# Side-chain substitutions in a minibinder against an AbrB family regulator

The target is an AbrB family transcriptional regulator from Bacillota, or possibly one domain of it.

Target sequence: MIGMNIHILRKKYKMSQEALAERLQVSRQTVAKWENEEAHPDIYKCKRLAEIFEVTLDQLSEKMTEAEVEQLGPKGKQFFGVVKVGERGQIVIPKHAREMYQIQAGDKLVVLGEDATKGIALLKSDGFLELADKIRSSELSEGDEFD

Starting binder sequence: DDEELERVLRELLGFPLFARVFAAQMRWYAEEAREELGEDEDRIFVAILSKDELEEEFDEAAEERERERRQ

Here is the predicted structure of the unmutated complex.
Amino acid sequence: MIGMNIHILRKKYKMSQEALAERLQVSRQTVAKWENEEAHPDIYKCKRLAEIFEVTLDQLSEKMTEAEVEQLGPKGKQFFGVVKVGERGQIVIPKHAREMYQIQAGDKLVVLGEDATKGIALLKSDGFLELADKIRSSELSEGDEFD
Amino acid sequence: DDEELERVLRELLGFPLFARVFAAQMRWYAEEAREELGEDEDRIFVAILSKDELEEEFDEAAEERERERRQ
């Protein structure tokens, strides 16, 4: 219970187990044992965890429903599985991913590559122009001249 | 149309704050993939980003920029 909450919150704050362990002055294996429910942090470690994650002790220690857990986790950062690339370079976007991001037949996706991470980003083109207008307006107001 | 999307994307990546937000999102997804598939795997990950995710991350970055300016 508390181990699952530690895992969720640690990922929300983009911390490795090693980074969290360093802040708590424990071994990485100790954090791993907490997350696997093989050990429990004492009350002082729980207080430190609550401070680090900016939650109450109650939030850290309470059993959460599946819906509550999902609301704490990163909404657009789920693992959907491994896909095989076909002979023509095609992939099948997993069904759950298509349902979550509302990807339909005929939709267009913007494809971006990022060399440092060896990653590919897919973005729905729907609403992208609206987002672009917002960002353009914000960044142009940060320019050399302000009205 | 496809030509307009490409032009707009090139414009957005020219804004330093947006470029930083995009790179940070890709690094975050790379860490998630490493945790699921293992660090030794030389695999290309694929991230699906939404308008709402990018907007939220950009808004947070813009707020932080404003806080630093008020010092």

Nothing here was tested in an assay, and all structures and effects on binding are model predictions.

## Helix 2 and the binder's strand

The first variant makes the binder substitutions L17E, F22M, D42E and E55K. In helix 2, F22 packs against target L112, E114 and A121, while L17 grazes target E139. Loop residue D42 has no steady partner, and E55 in helix 3 forms a salt bridge with target K134. The predicted effect on binding is strongly unfavorable, and the starting design remains the incumbent, the best so far. No reliable pose emerges. Losing the aromatic ring and placing a lysine opposite target K134 are both plausible causes.

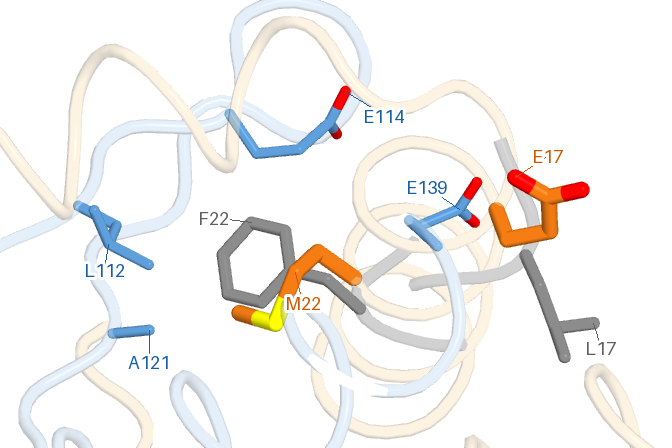
F22M and L17E near target L112, E114, A121 and E139, with old side chains gray, new ones orange and target residues blue. In every panel, a dashed line is a polar contact in that particular model; the text follows the consensus of the predictions, so the two can differ.

The next variant combines E11L, F22L, I48W and E66N. Besides F22, it alters the helix 1 salt bridge from E11 to target R136, the strand contact from I48 to target Y101, and E66, which lies near the similarly charged target E142. Once these substitutions are made, the predicted interaction is severely undermined. The complex again cannot be placed with confidence, perhaps because leucine replaces neither the ring nor the charge.

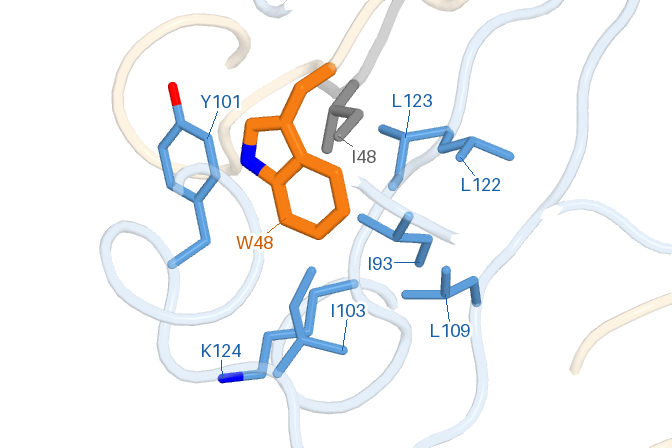
I48W among target I93, Y101, I103 and L122.

R27K, F45I and E53Q follow. R27 skims target T117, E53 skims target K75 through K77, and strand residue F45 packs on target T117 and G119. If the three are introduced, the predicted verdict is essentially no change, and the incumbent stays. I45 loses that packing but retains the backbone hydrogen bond to target I120, suggesting that strand pairing matters more here than the ring.

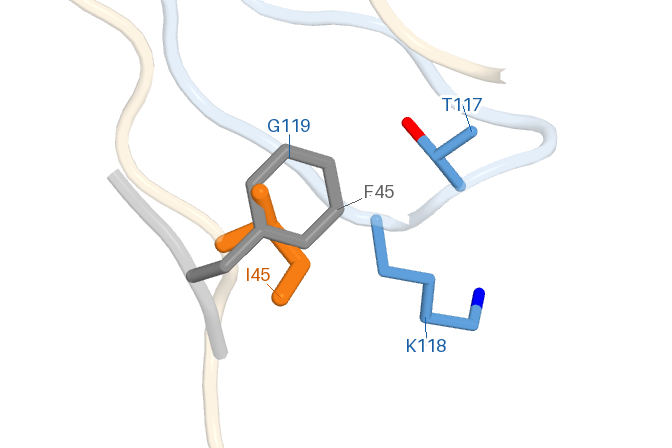
F45I beside target T117, K118 and G119.

## Helix 1 and neighboring hydrophobic contacts

L5E, F15Y, F22V and R43K alter the contact of L5 with target L129, that of loop residue F15 with target R136 and E139, the F22 patch, and the unengaged R43. The computed effect on binding is unfavorable. E5 gains a hydrogen bond to target S125 and Y15 keeps its neighbors, but V22 makes no steady contact. Valine is probably too short to reach the target's strands.

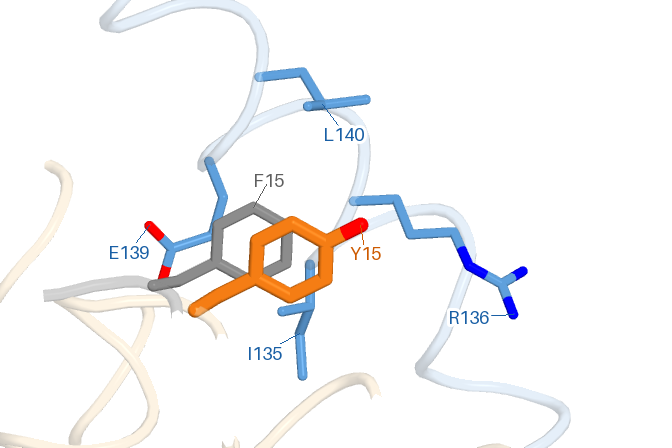
F15Y near target I135, R136 and E139.

E11Q, L17M, I48Y and F58W revisit the bridge to target R136, the peripheral L17 and the contact with target Y101. They also enlarge F58, which rests on target I135, S138 and E139. With these in place, the modelled interaction is preserved at about the incumbent's level, and none is retained. Y48 adds packing on target L122 and L123, whereas Q11 loses the salt bridge and W58 loses target S138. Gains and losses may cancel.

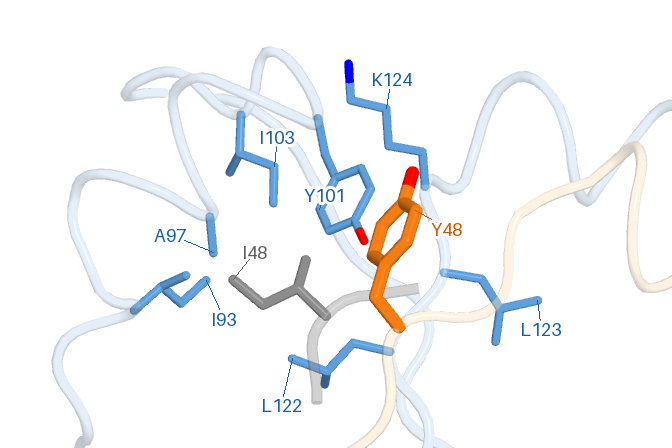
I48Y among target Y101, I103, L122 and L123.

L12M, E35A, V46I and E57A change two hydrophobic residues and two unengaged glutamates. L12 lies against target F128, A132 and I135, and V46 against target L122. The predicted verdict is again no appreciable change, so the incumbent stands. M12 keeps target F128 and A132, and I46 keeps target L122, as might be expected of conservative exchanges.

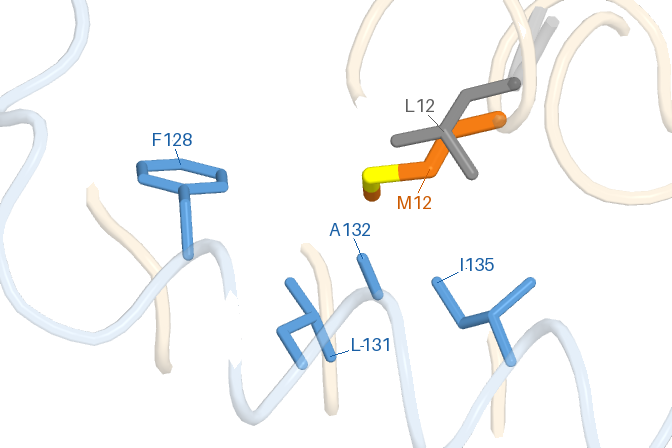
L12M against target F128, L131, A132 and I135.

L12V, F22L and L49N alter the L12 and F22 patches together with strand residue L49, which packs on target A121 and pairs with the backbone of target L122. The predicted effect on binding is strongly unfavorable. No dependable pose is found. Two smaller side chains and a polar amide plausibly weaken hydrophobic packing, although their shares cannot be separated.

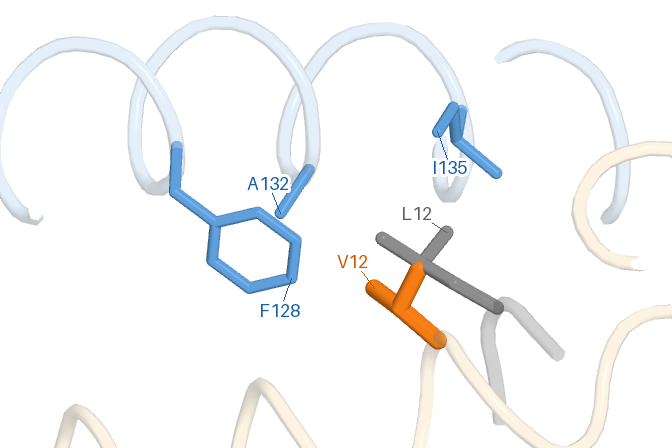
L12V near target F128, A132 and I135.

## Helix 3 and the target's C-terminal helix

Among A19P, Q25I, E39D and R65E, the main contact at stake is the salt bridge from R65 to target E139. Q25 only brushes target K14 and K77, while A19 and E39 have no steady partners. Once the set is made, the predicted interaction is undermined. E65 disengages, consistent with repulsion from target E139 and E142. Proline may also disturb helix 2.

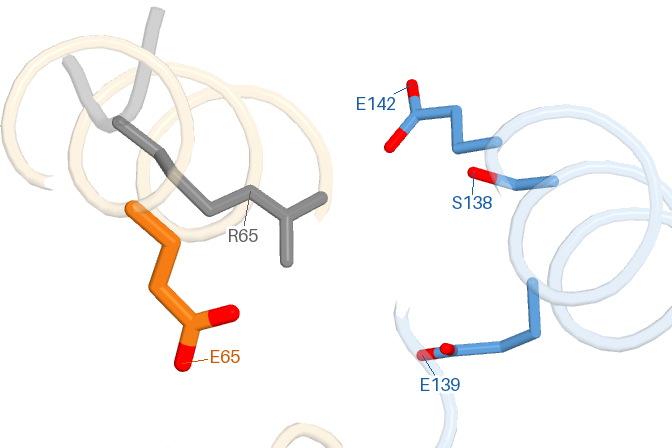
R65E near target S138, E139 and E142.

E35F, E36D, E66D and R69H involve the unengaged E35, the contact of E36 with target F79, and two neighbors of target E142: the like-charged E66 and the salt-bridged R69. Their predicted verdict is impairment. F35 finds no partner, D36 and D66 behave much as before, and H69 offers only a hydrogen bond. A mostly neutral histidine probably suits this acidic site less well than arginine.

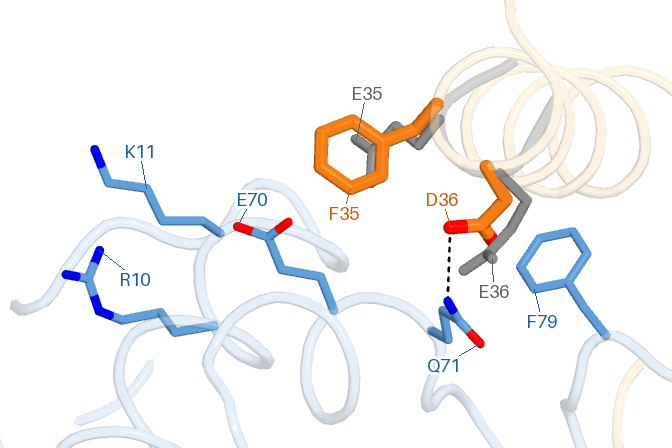
E36D and E35F near target R10, K11 and F79.

L9A, L12M, S50T and F58Y act where L9 touches target L112, S50 touches target Y101, and L12 and F58 share target I135. The predicted effect on binding is favorable, and this variant becomes the incumbent with all four substitutions. A9 now meets target F128, M12 also reaches target L131, and T50 stays on target Y101. Y58 keeps its packing on target I135 while hydrogen bonding to target S138 and E139. Tyrosine seems well suited to this boundary between apolar and polar surface, but no variant isolates its contribution, and L12M has already appeared without a net gain.

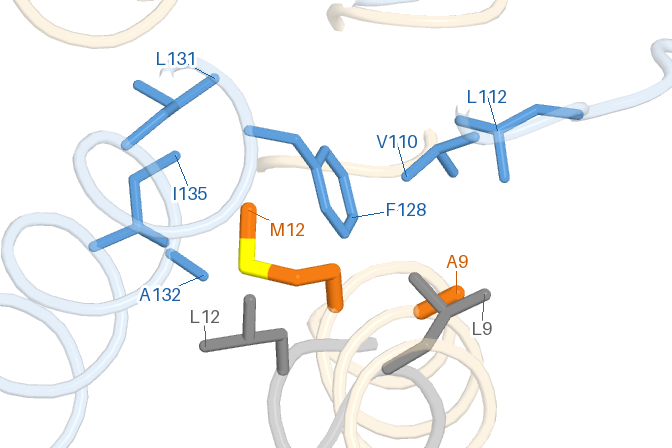
L12M and L9A near target L112, F128, L131 and I135.

L49F, K51L and D59G are tried on this new background. L49 packs on target A121 and L123, K51 lies against target G127 and E130, and D59 bridges to target K134. Once they are made, the computed interaction is severely undermined. F49 keeps its contacts and L51 reaches target F128 and L131, but the bridge from position 59 disappears, as does the packing of binder L54 on target L131. Glycine may destabilize helix 3, or the new hydrophobic groups may displace it.

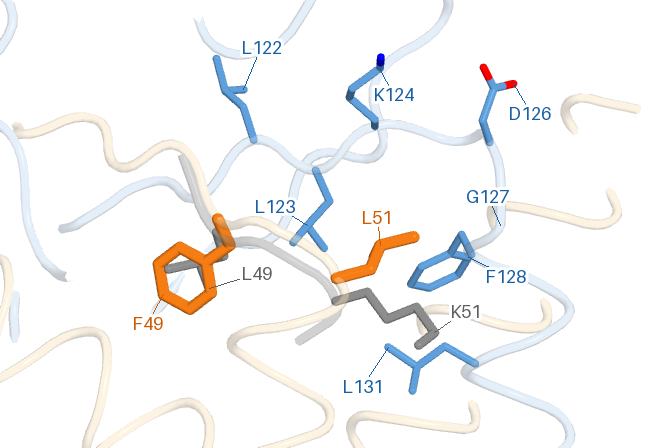
K51L and L49F near target L123, G127, F128 and L131.

W28K, E36I, F45W and R65Y come next. W28 grazes target M15, E36 touches target F79 and bridges to target K11, F45 covers target T117 through G119, and R65 bridges to target E139. The predicted verdict is impairment. W45 adds a hydrogen bond to the backbone of target T117, but both salt bridges vanish, K28 and Y65 are unengaged, and binder Y58 loses target S138. As with R65E, removing the positive charge is a likely cost.

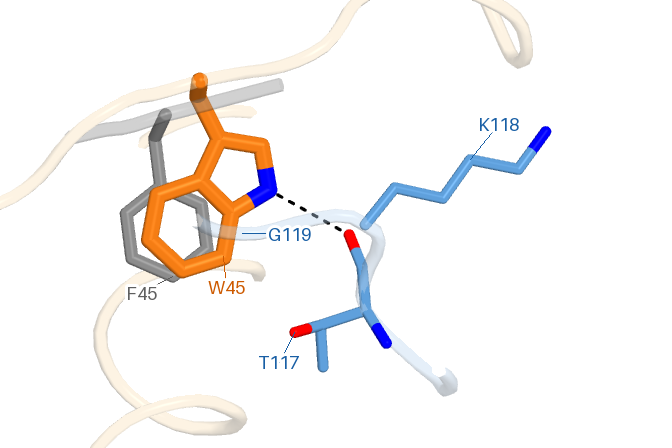
F45W beside target T117, K118 and G119.

## The central sheet and its flanking helices

L5H, M26Y, V46M and Y58F alter L5 on target S125 and L129, V46 on target L122, the hydrogen-bonding Y58, and M26, which nestles against target E114 and G119 through A121. The predicted effect on binding is strongly unfavorable. No pose is well defined. A rigid tyrosine may not fit where flexible methionine lies, and F58 lacks the hydroxyl, though the starting design docks without it.

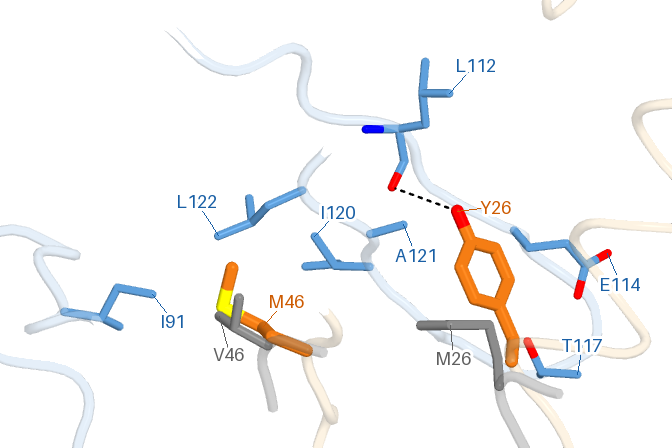
M26Y and V46M near target E114, I120, A121 and L122.

L5Y, Y58L, E66R and R69N change positions 5 and 58 again, along with E66 and R69, which face target E142. With these made, the modelled interaction is undermined. Y5 keeps its partners, and R66 takes over the salt bridge that N69 gives up. L58, however, retains only target I135, so its reduced reach and lost hydrogen bonds are the likelier explanation.

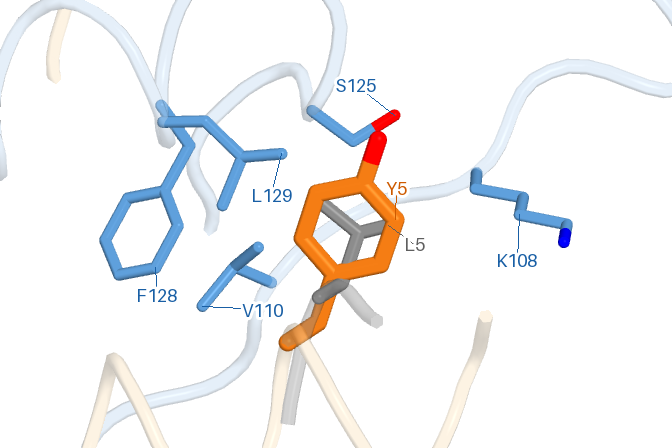
L5Y near target V110, S125, F128 and L129.

V8Y, A9F, Q25S and L54Y replace the unengaged Q25 and three aliphatic residues: V8 on target F128 and L129, A9 on target F128, and L54 on target L131. If they are introduced, the predicted verdict is severe impairment. F9 reaches target V110 and L123 and Y54 gains target F128, but Y8 and binder M12 both lose that phenylalanine. Three added rings probably overcrowd the region.

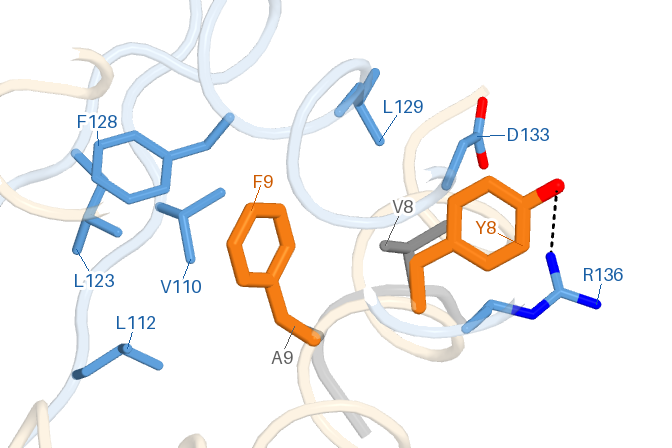
A9F and V8Y near target V110, L123, F128 and L129.

E36I, E41P and V46I affect E36 beside target K11 and F79, loop residue E41 at the edge of target K118, and V46 on target L122. The predicted effect on binding is favorable, and all three pass into a new incumbent. I36 gives up the salt bridge but stays on target F79, I46 stays on target L122, and P41 gains a backbone hydrogen bond to target K118. Proline may stiffen the loop leading into the strand. Both isoleucines have appeared in variants that brought no gain, which points toward P41 or the combination without proving either.

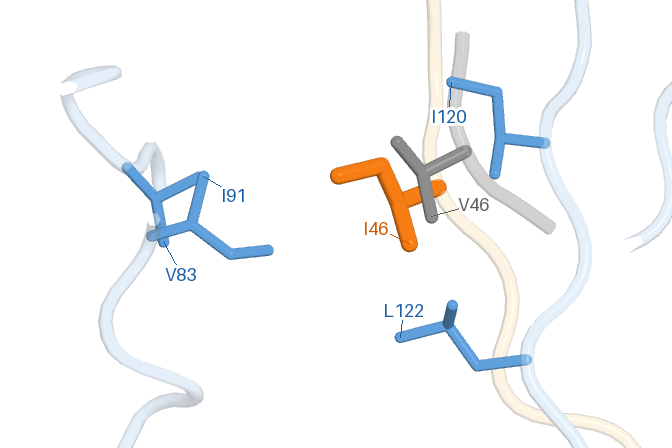
V46I among target V83, I91, I120 and L122.

L5H, F22Y, R27T and L37W modify L5 on target S125 and L129, F22 on target L112 through E114 and A121, R27 on target T117, and L37 on target F79. Once these are made, the predicted interaction is severely undermined. Most contacts persist, and Y22 even hydrogen bonds to the backbone of target G113, although T27 largely withdraws and binder A23 loses target E114. These small shifts do not explain so large a decline.

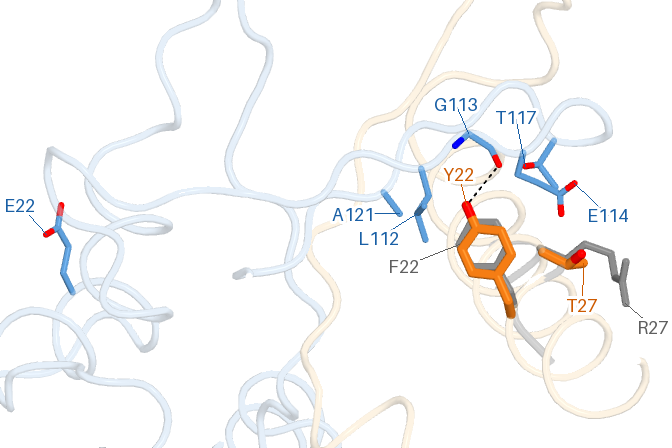
F22Y and R27T near target L112, G113, E114 and T117.

F15P, R43K, A47D and E60D alter F15 on target R136 and E139, R43 near target K118, A47 paired with the backbones of target I120 and L122, and E60, which bridges to target R23 and R48. The predicted verdict is severe impairment. No trustworthy pose results. Aspartate is a poor strand former and would put a charge amid the paired strands, while proline removes an aromatic contact; either could be responsible.

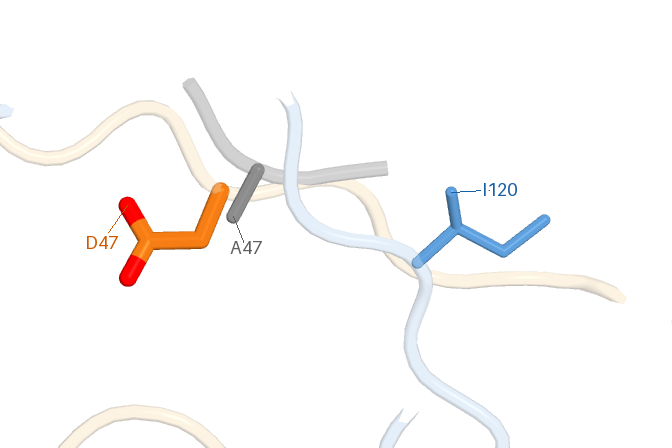
A47D beside target I120, laid onto the incumbent's pose.

## What the target asks of a binder

The best design carries L9A, L12M, E36I, E41P, V46I, S50T and F58Y. It is predicted to bind far better than the starting design, with a confidently modelled interface.

Final binder sequence: DDEELERVAREMLGFPLFARVFAAQMRWYAEEAREILGEDPDRIFIAILTKDELEEEYDEAAEERERERRQ

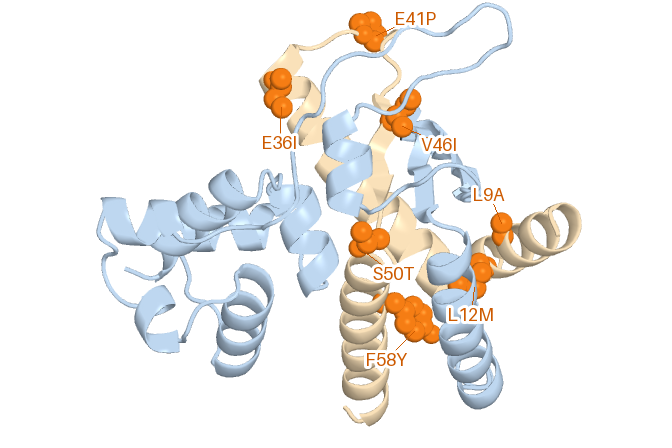
The whole final complex, with the target pale blue, the binder pale orange and side chains that differ from the start as orange spheres.

Because substitutions were always grouped, preferences at single positions remain inferences. The predictions favor a binder strand, residues 45 to 49, that pairs with target K118, I120 and L122. It works with alanine at 47, aliphatic residues at 46 and 49, and proline at 41 in the preceding loop, while positions 45 and 48 allow some variation. Binder F22 and M26 cover the target's adjoining strands, and every variant replacing either fares worse.

Against the target's C-terminal helix, the predictions favor compact residues at binder positions 8 and 9, methionine or leucine at 12, and tyrosine at 58 to combine packing with hydrogen bonds. Complementary charges surround this core: binder E55 and D59 face target K134, and binder R65 and R69 face target E139 and E142. They disfavor crowding target F128 with several rings, putting polar side chains at 47 or 49, introducing glycine or proline into helices, and removing those complementary charges.